The target was an MPN domain-containing protein from unclassified Acidobacteriota.

Target sequence: MKNSSTGIRVARAAIDAVVAHARAAAPDECCGLLIGTTDDIVAARPAWNAADDARRRYVVDPKDHFDGRRDARARGLEVVGFYHSHPRSPAAPSETDRAEASYDDYLYLIVGLAAEPPQVACFRLERGNFLEVPFVTVA

Starting binder sequence: MKIKELEKELKKAKNLDELEEVFEKIVDFFKKNPSKKNARKLLKILTKLAKIFKKMGDKEAYFLVKYYMKKLIKYIKQ

This is the structural model for those sequences.
Amino acid sequence: MKNSSTGIRVARAAIDAVVAHARAAAPDECCGLLIGTTDDIVAARPAWNAADDARRRYVVDPKDHFDGRRDARARGLEVVGFYHSHPRSPAAPSETDRAEASYDDYLYLIVGLAAEPPQVACFRLERGNFLEVPFVTVA
Amino acid sequence: MKIKELEKELKKAKNLDELEEVFEKIVDFFKKNPSKKNARKLLKILTKLAKIFKKMGDKEAYFLVKYYMKKLIKYIKQ
Repeated sequence: MKNSSTGIRVARAAIDAVVAHARAAAPDECCGLLIGTTDDIVAARPAWNAADDARRRYVVDPKDHFDGRRDARARGLEVVGFYHSHPRSPAAPSETDRAEASYDDYLYLIVGLAAEPPQVACFRLERGNFLEVPFVTVA
Repeated sequence: MKIKELEKELKKAKNLDELEEVFEKIVDFFKKNPSKKNARKLLKILTKLAKIFKKMGDKEAYFLVKYYMKKLIKYIKQ
């Protein structure tokens, strides 16, 4: 396990779940919750994409977000971020992502389906800016 | 469950889990009982809930409640 100064740890099962969700939802963007601790993503929890235009944006359903917070807390964990997919573009924040992100200190895991195998990248929102965070996949 | 009971549950809520549960019950109630009258009544409770989350410094919960309030306001204006 790498310490937080070099990046974060992401469970392999979480990555696999996110990619599967992204493929199933295409051409819509999928989204969901990242469950873990400060430096570890241990699970991905799918959420309903409540956006009016799910092909180009995501909105994590508010009830799913609250459900996820409660479930994580019951396990001694927390919601540490979101994931979403880009069905036709790279795994990098879009203009819409940058304009609409509201949760400072959240992690944002993005799956880009424009490439095969899918591109996966992680970012942290710090003071309104997405900063890429290196991660390692763990068992 | 009636809207007045949701208001009583908010007054009794003592922790984060119970506050979040009130929000979820509000969402479920409106799904089952959509009307402009009910939306207006639920907005009053949601306003109180948003203020509680804001005072606690829970920015995530505050944003979620405000987002849902906007959806109800839109429903009223249709």

All structures and binding effects described here were predicted by computation, and none was measured in an experiment.

The first design applied E20Y/A61S to the starting binder, and predicted binding was far weaker. Originally, binder E20 on helix 2 lay against target F66 and R70 and formed salt bridges with R69 and R73, while binder A61 on helix 4 rested on the same F66. The variant could not be placed reliably on the target. Losing a negative charge beside the arginines was a plausible cause, but the changes could not be judged separately. The starting binder remained the incumbent, the best design so far.

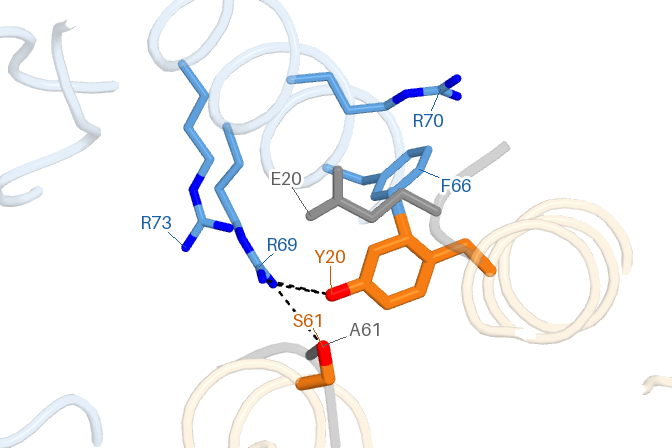
E20Y/A61S near target F66, R69, R70 and R73, with old side chains in gray, new ones in orange and target residues in blue. The close-ups each come from a single predicted structure, whose polar contacts are dashed; a bond that most other predictions lack is treated as absent in the text.

L16W/F53M came out far behind in the prediction. In the incumbent, binder L16 leaned on target R73, and binder F53 on helix 3 met the ring of target F66. The changes added bulk at the first site and replaced an aromatic ring with a flexible chain at the second. No dependable binding mode emerged to show which mattered, and both were dropped.

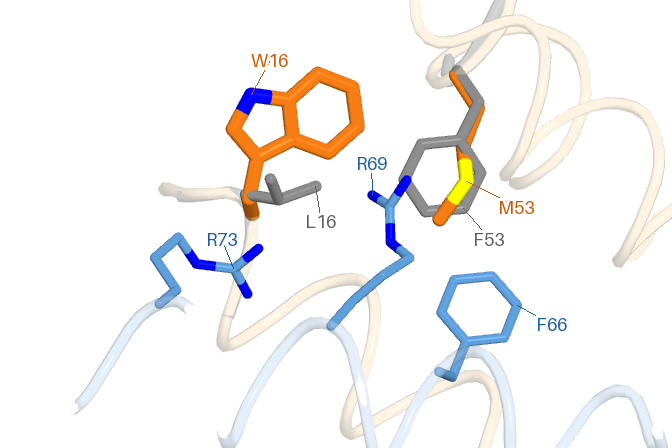
L16W/F53M, with the variant overlaid on the earlier design's pose beside target F66, R69 and R73.

With E20Q/L64V, predicted binding was about the same. Binder Q20 gave up the salt bridges of glutamate but stayed against target F66, hydrogen bonding to its backbone and to target R73. Binder V64 kept the leucine's contacts with target P62, H65 and F66, and binder K74 gained a salt bridge to target D52. The new polar contacts may have compensated for the lost charge, or one change may have offset the other. The incumbent stayed.

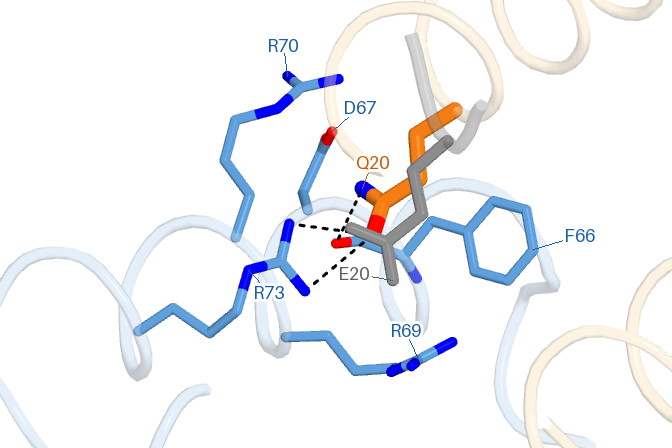
E20Q among target F66, D67, R69, R70 and R73.

The calculation disfavored A61V. Binder V61 still touched target F66 and now reached R69, and binder E60 added a hydrogen bond to target H65. However, binder F53 lost its contact with target F66, and binder E24 no longer lay against target K63. The branched side chain may have crowded a closely fitted spot and disturbed the packing around it. Alanine was retained.

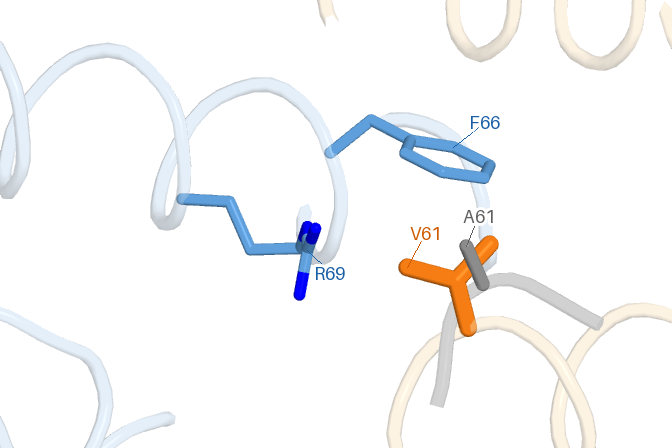
A61V beside target F66 and R69.

D17P weakened predicted binding. Binder D17 had formed a salt bridge with target R73, which the proline only grazed. Binder L16 also lost its contact with R73, and binder E20 stopped packing against target R70. Proline removes both the charge and a backbone hydrogen-bond donor, so either electrostatics or a local shift in helix 2 could have been responsible. The change was not kept.

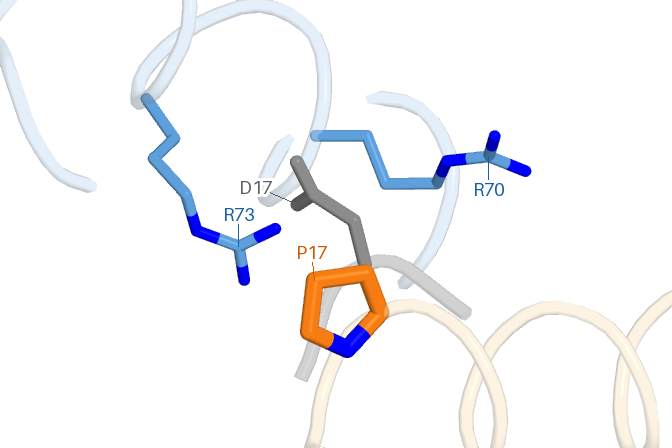
D17P with target R70 and R73.

F63Y finished about level with the incumbent in the prediction. Either ring at binder position 63 lay against target Y103, and the added hydroxyl found no new partner, consistent with its having little to contribute there. The starting binder was carried on.

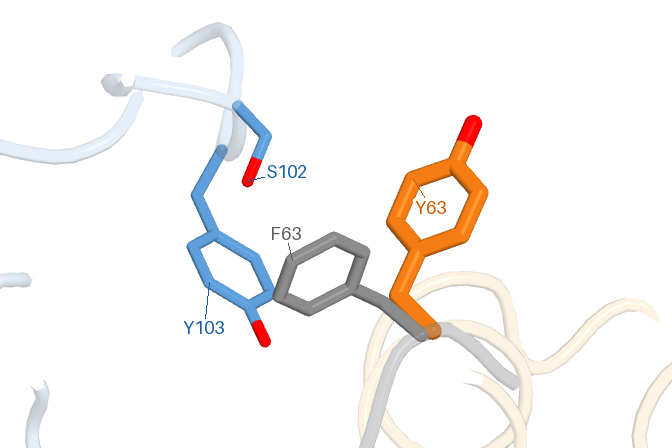
F63Y next to target S102 and Y103.

A61W/Y67W was strongly disfavored by the calculation. Binder A61 had sat against target F66, and binder Y67 against target V59 and P62, but the variant had no trustworthy placement. Tryptophan at a position where valine had already been disfavored suggested crowding, although a cost from Y67W could not be excluded. Neither change was adopted.

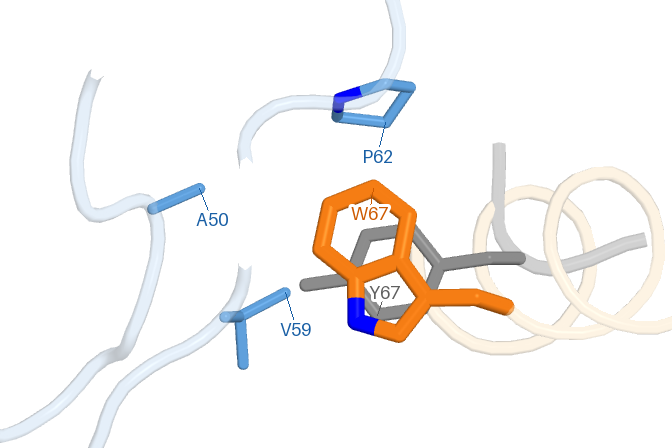
Y67W near target A50, V59 and P62.

E24D made predicted binding far stronger. Binder D24 had the same partners as the glutamate: it lay against target K63, formed a salt bridge with R70 and remained near the like charge of D67. The gains appeared elsewhere on helix 2. Binder E20 added a salt bridge to target R70, binder V27 came against target K63, and binder D28 paired with that lysine's charge. An acid shorter by one methylene may have let the helix settle more snugly along these basic residues. This design became the incumbent.

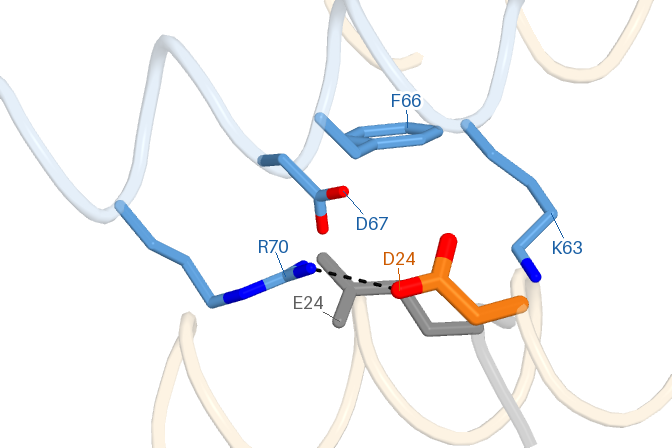
E24D among target K63, F66, D67 and R70.

D17Y/D24E, which included a return to glutamate at position 24, fell far behind the new incumbent in the prediction. Binder Y17 kept the contact that D17 now made with target R70 but lost the salt bridge to R73. Binder E24 still paired with target R70, though it lay against F66 in place of K63, and binder D28 lost its bridge to target K63. Undoing the previous gain probably contributed, and the tyrosine's share was unresolved. D17 and D24 stayed in the binder.

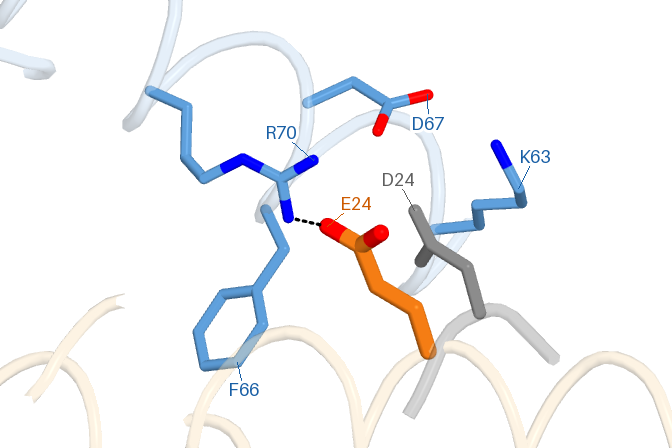
D24E with target K63, F66, D67 and R70.

Predicted binding was far weaker with A61Q. The methyl group of binder A61 had fitted against target F66, whereas the glutamine variant yielded no reliable complex. As a single change, this supported the inference from valine that the position had little room for a larger side chain, and burying a polar amide may have added to the cost. It was discarded.

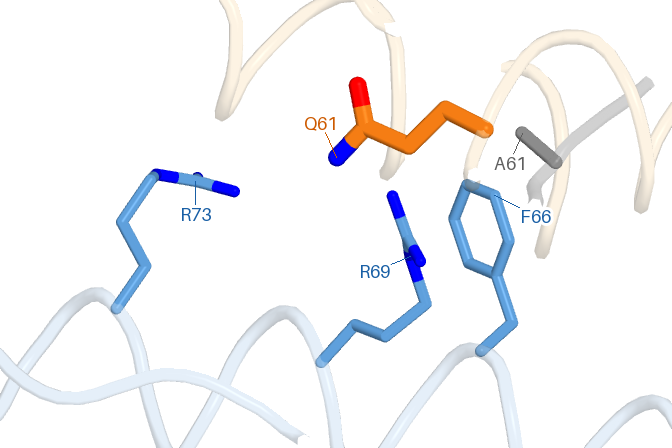
A61Q near target F66, R69 and R73.

L64R came out behind in the prediction. Binder R64 preserved the leucine's packing against target P62, H65 and F66 and added hydrogen bonds to the backbone of target V60 and to Y103. Binder K74 also paired with target D52. These contacts did not explain the decline, though partly burying a charge among nonpolar and aromatic groups can cost more than hydrogen bonds repay. The incumbent was unchanged.

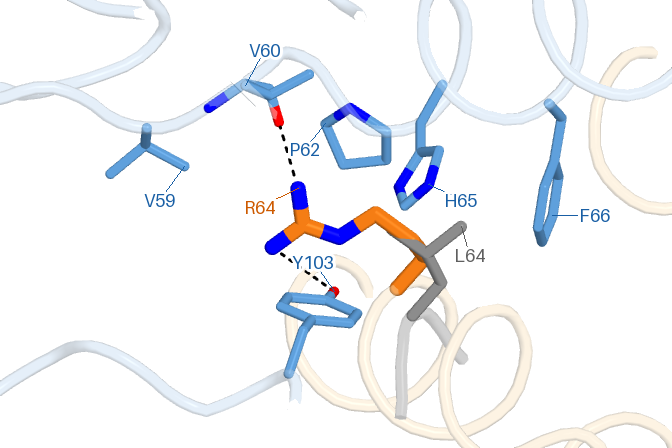
L64R among target V59, V60, P62, H65, F66 and Y103.

The calculation had no clear preference between F63G and the incumbent. Without its ring, binder position 63 lost target Y103 and had no persistent partner. Binder E21 came against target R70, while the bridge from binder D28 to target K63 disappeared. Together with the tyrosine result, this suggested that the side chain at 63 mattered little. The change was not carried forward.

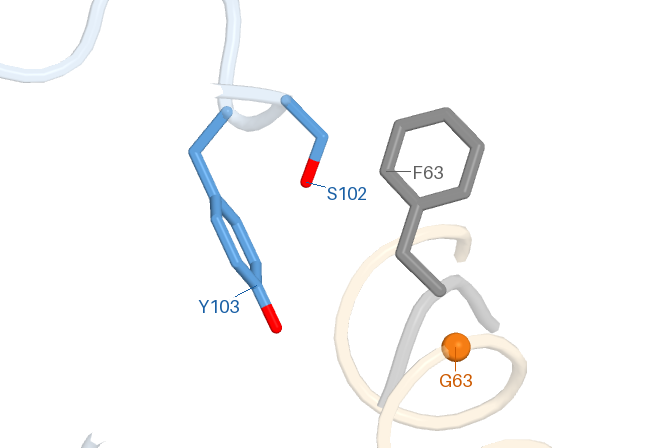
F63G beside target S102 and Y103.

E20R was heavily disfavored by the calculation. In the incumbent, binder E20 lay against target F66 and formed salt bridges with R69, R70 and R73. The variant adopted a different binding mode, with binder R20 against target W48. A positive charge facing the arginine cluster probably made the original arrangement unfavorable. Glutamate was kept.

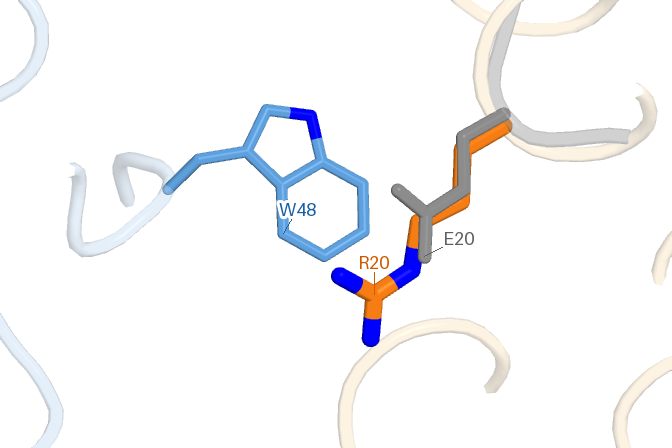
E20R and target W48, with the earlier binder overlaid on the variant's pose.

For V27L/F53Y, predicted binding was much weaker. Binder L27 touched target K63 as the valine had, but binder Y53 only brushed target F66. Binder D24 gained a salt bridge to target K63, yet binder F23 lost target P62, and target R70 lost both its packing with binder D17 and its bridge to binder E20. The larger side chains may have shifted the helices out of their fit, though neither was tested alone. Both were set aside.

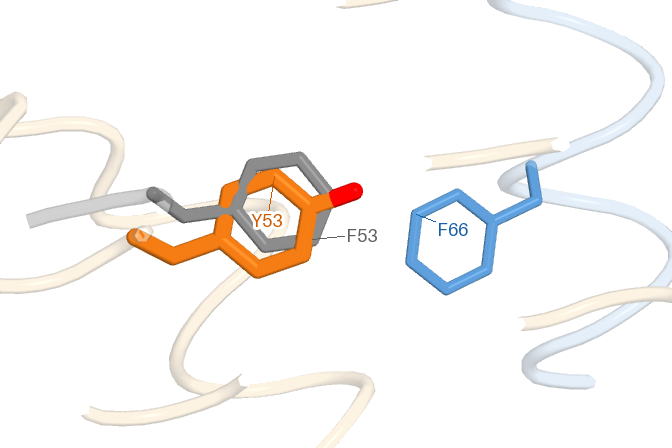
F53Y with target F66.

E20Y on its own landed far behind in the prediction. Tyrosine could not reproduce the charge pairing of binder E20 with target R69, R70 and R73, and no credible placement was found. In this background, the change was damaging even without the A61S that had accompanied it earlier. The incumbent held.

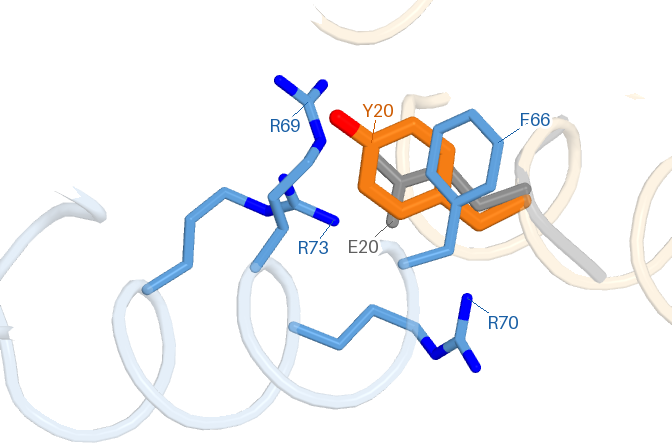
E20Y, with the variant overlaid on the earlier design's pose near target F66, R69, R70 and R73.

E20S gave far weaker predicted binding. Binder S20 still touched target F66 but had none of the glutamate's arginine contacts. Binder L16 lost target R73 and binder D28 lost target K63, while binder K74 gained a bridge to target D52. Since a small residue also fared badly, excess bulk could not be the whole explanation at position 20. Reaching the arginines with a compatible polar group, as glutamine had partly done, seemed to matter. Serine was rejected.

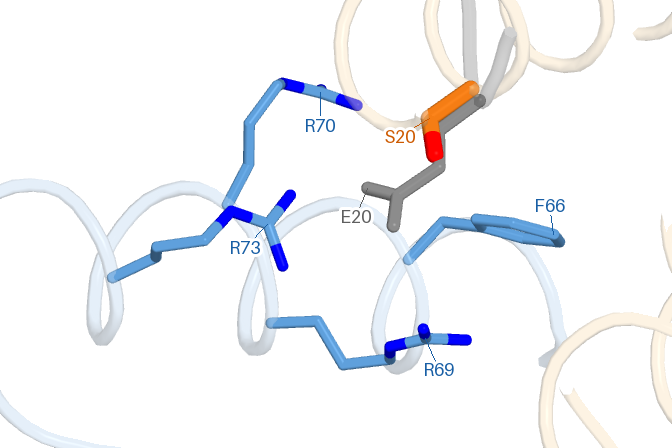
E20S among target F66, R69, R70 and R73.

The calculation strongly disfavored D28E/A61E. Binder D28 had paired with target K63 and binder A61 had rested on target F66, but the variant's placement was too uncertain to assign new contacts. The result fitted the earlier signs of limited room at position 61, even for an acid with target arginines nearby. The effect of lengthening residue 28 remained unknown, and neither change was kept.

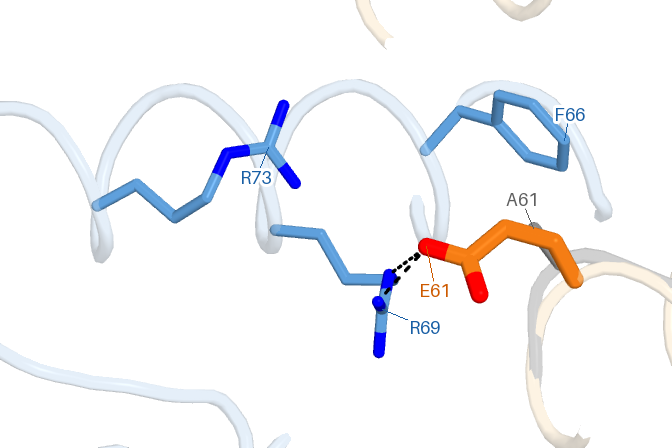
A61E near target F66, R69 and R73.

E21I/E60N came out ahead in the prediction. Binder E21 had only skimmed target R70, whereas I21 packed against it, plausibly using the nonpolar stretch of the arginine side chain. Binder N60 kept contact with target Y103 and Y106 but gave up the glutamate's salt bridge to R69, its hydrogen bonds to H65 and Y106, and its packing against H65, R69 and V79. Binder E20 added packing against target R69. Better packing along helix 2 or less buried charge at position 60 might have outweighed those losses, but the credit could not be divided. Both changes joined E24D in the new incumbent.

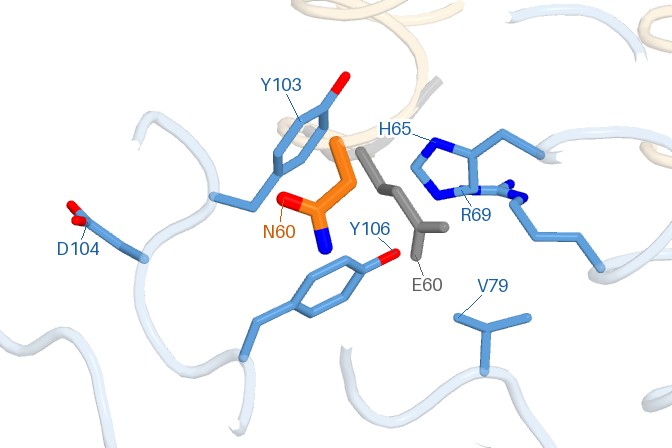
E60N among target H65, R69, V79, Y103, D104 and Y106.

With L64V, predicted binding was stronger. Binder V64 retained the leucine's contacts with target P62, H65 and F66 and added Y103, suggesting that the shorter side chain allowed a closer fit to this patch. The same change had brought no net gain alongside E20Q in the starting binder. Either glutamine had masked its benefit, or the benefit depended on the intervening changes. Valine was kept.

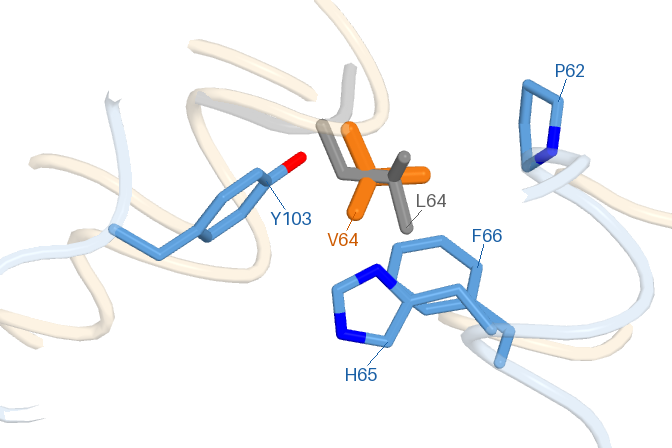
L64V with target P62, H65, F66 and Y103.

The best design overall was E21I/E24D/E60N/L64V. It came out far ahead of the starting binder in the prediction, and its interface was modelled with confidence.

Final binder sequence: MKIKELEKELKKAKNLDELEIVFDKIVDFFKKNPSKKNARKLLKILTKLAKIFKKMGDKNAYFVVKYYMKKLIKYIKQ

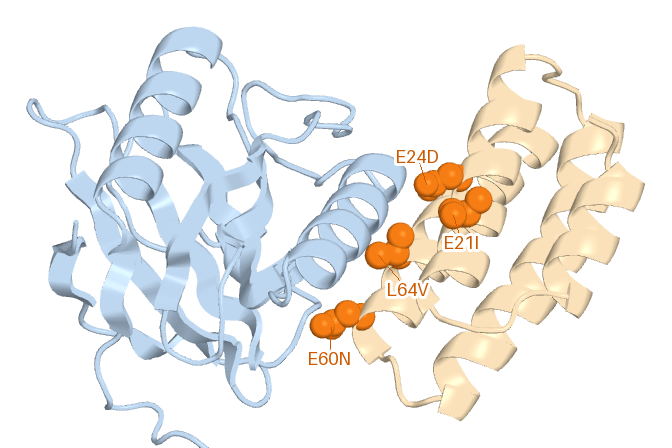
The whole final complex, with the target in pale blue, the binder in pale orange and the side chains that differ from the start as orange spheres.

Against this target, the predictions favored a binder that surrounded target F66 and P62 with closely fitted nonpolar groups and offered acids to target K63, R69, R70 and R73. On binder helix 2, E20 was central, reaching into the arginine cluster. Binder D17 paired with target R73, and the shorter aspartate was much preferred to glutamate at binder position 24. Binder D28 and D58 supplied further salt bridges to target K63 and R69, respectively, although their individual worth was not established.

The favored nonpolar face of the binder had phenylalanines at 23 and 53, a small alanine at 61 and a compact valine at 64, with Y67 against target V59 and P62. Binder I21 and N60 were favored as a pair, while position 63 tolerated both tyrosine and glycine.

The predictions argued against arginine, tyrosine or serine at binder position 20, proline at 17, larger side chains at 61 and arginine at 64. Replacements of binder F53 also fared poorly, though only paired changes were tried. Added hydrogen bonds or salt bridges did not by themselves ensure stronger predicted binding, and both single changes that were favored shortened a side chain while preserving its chemical character.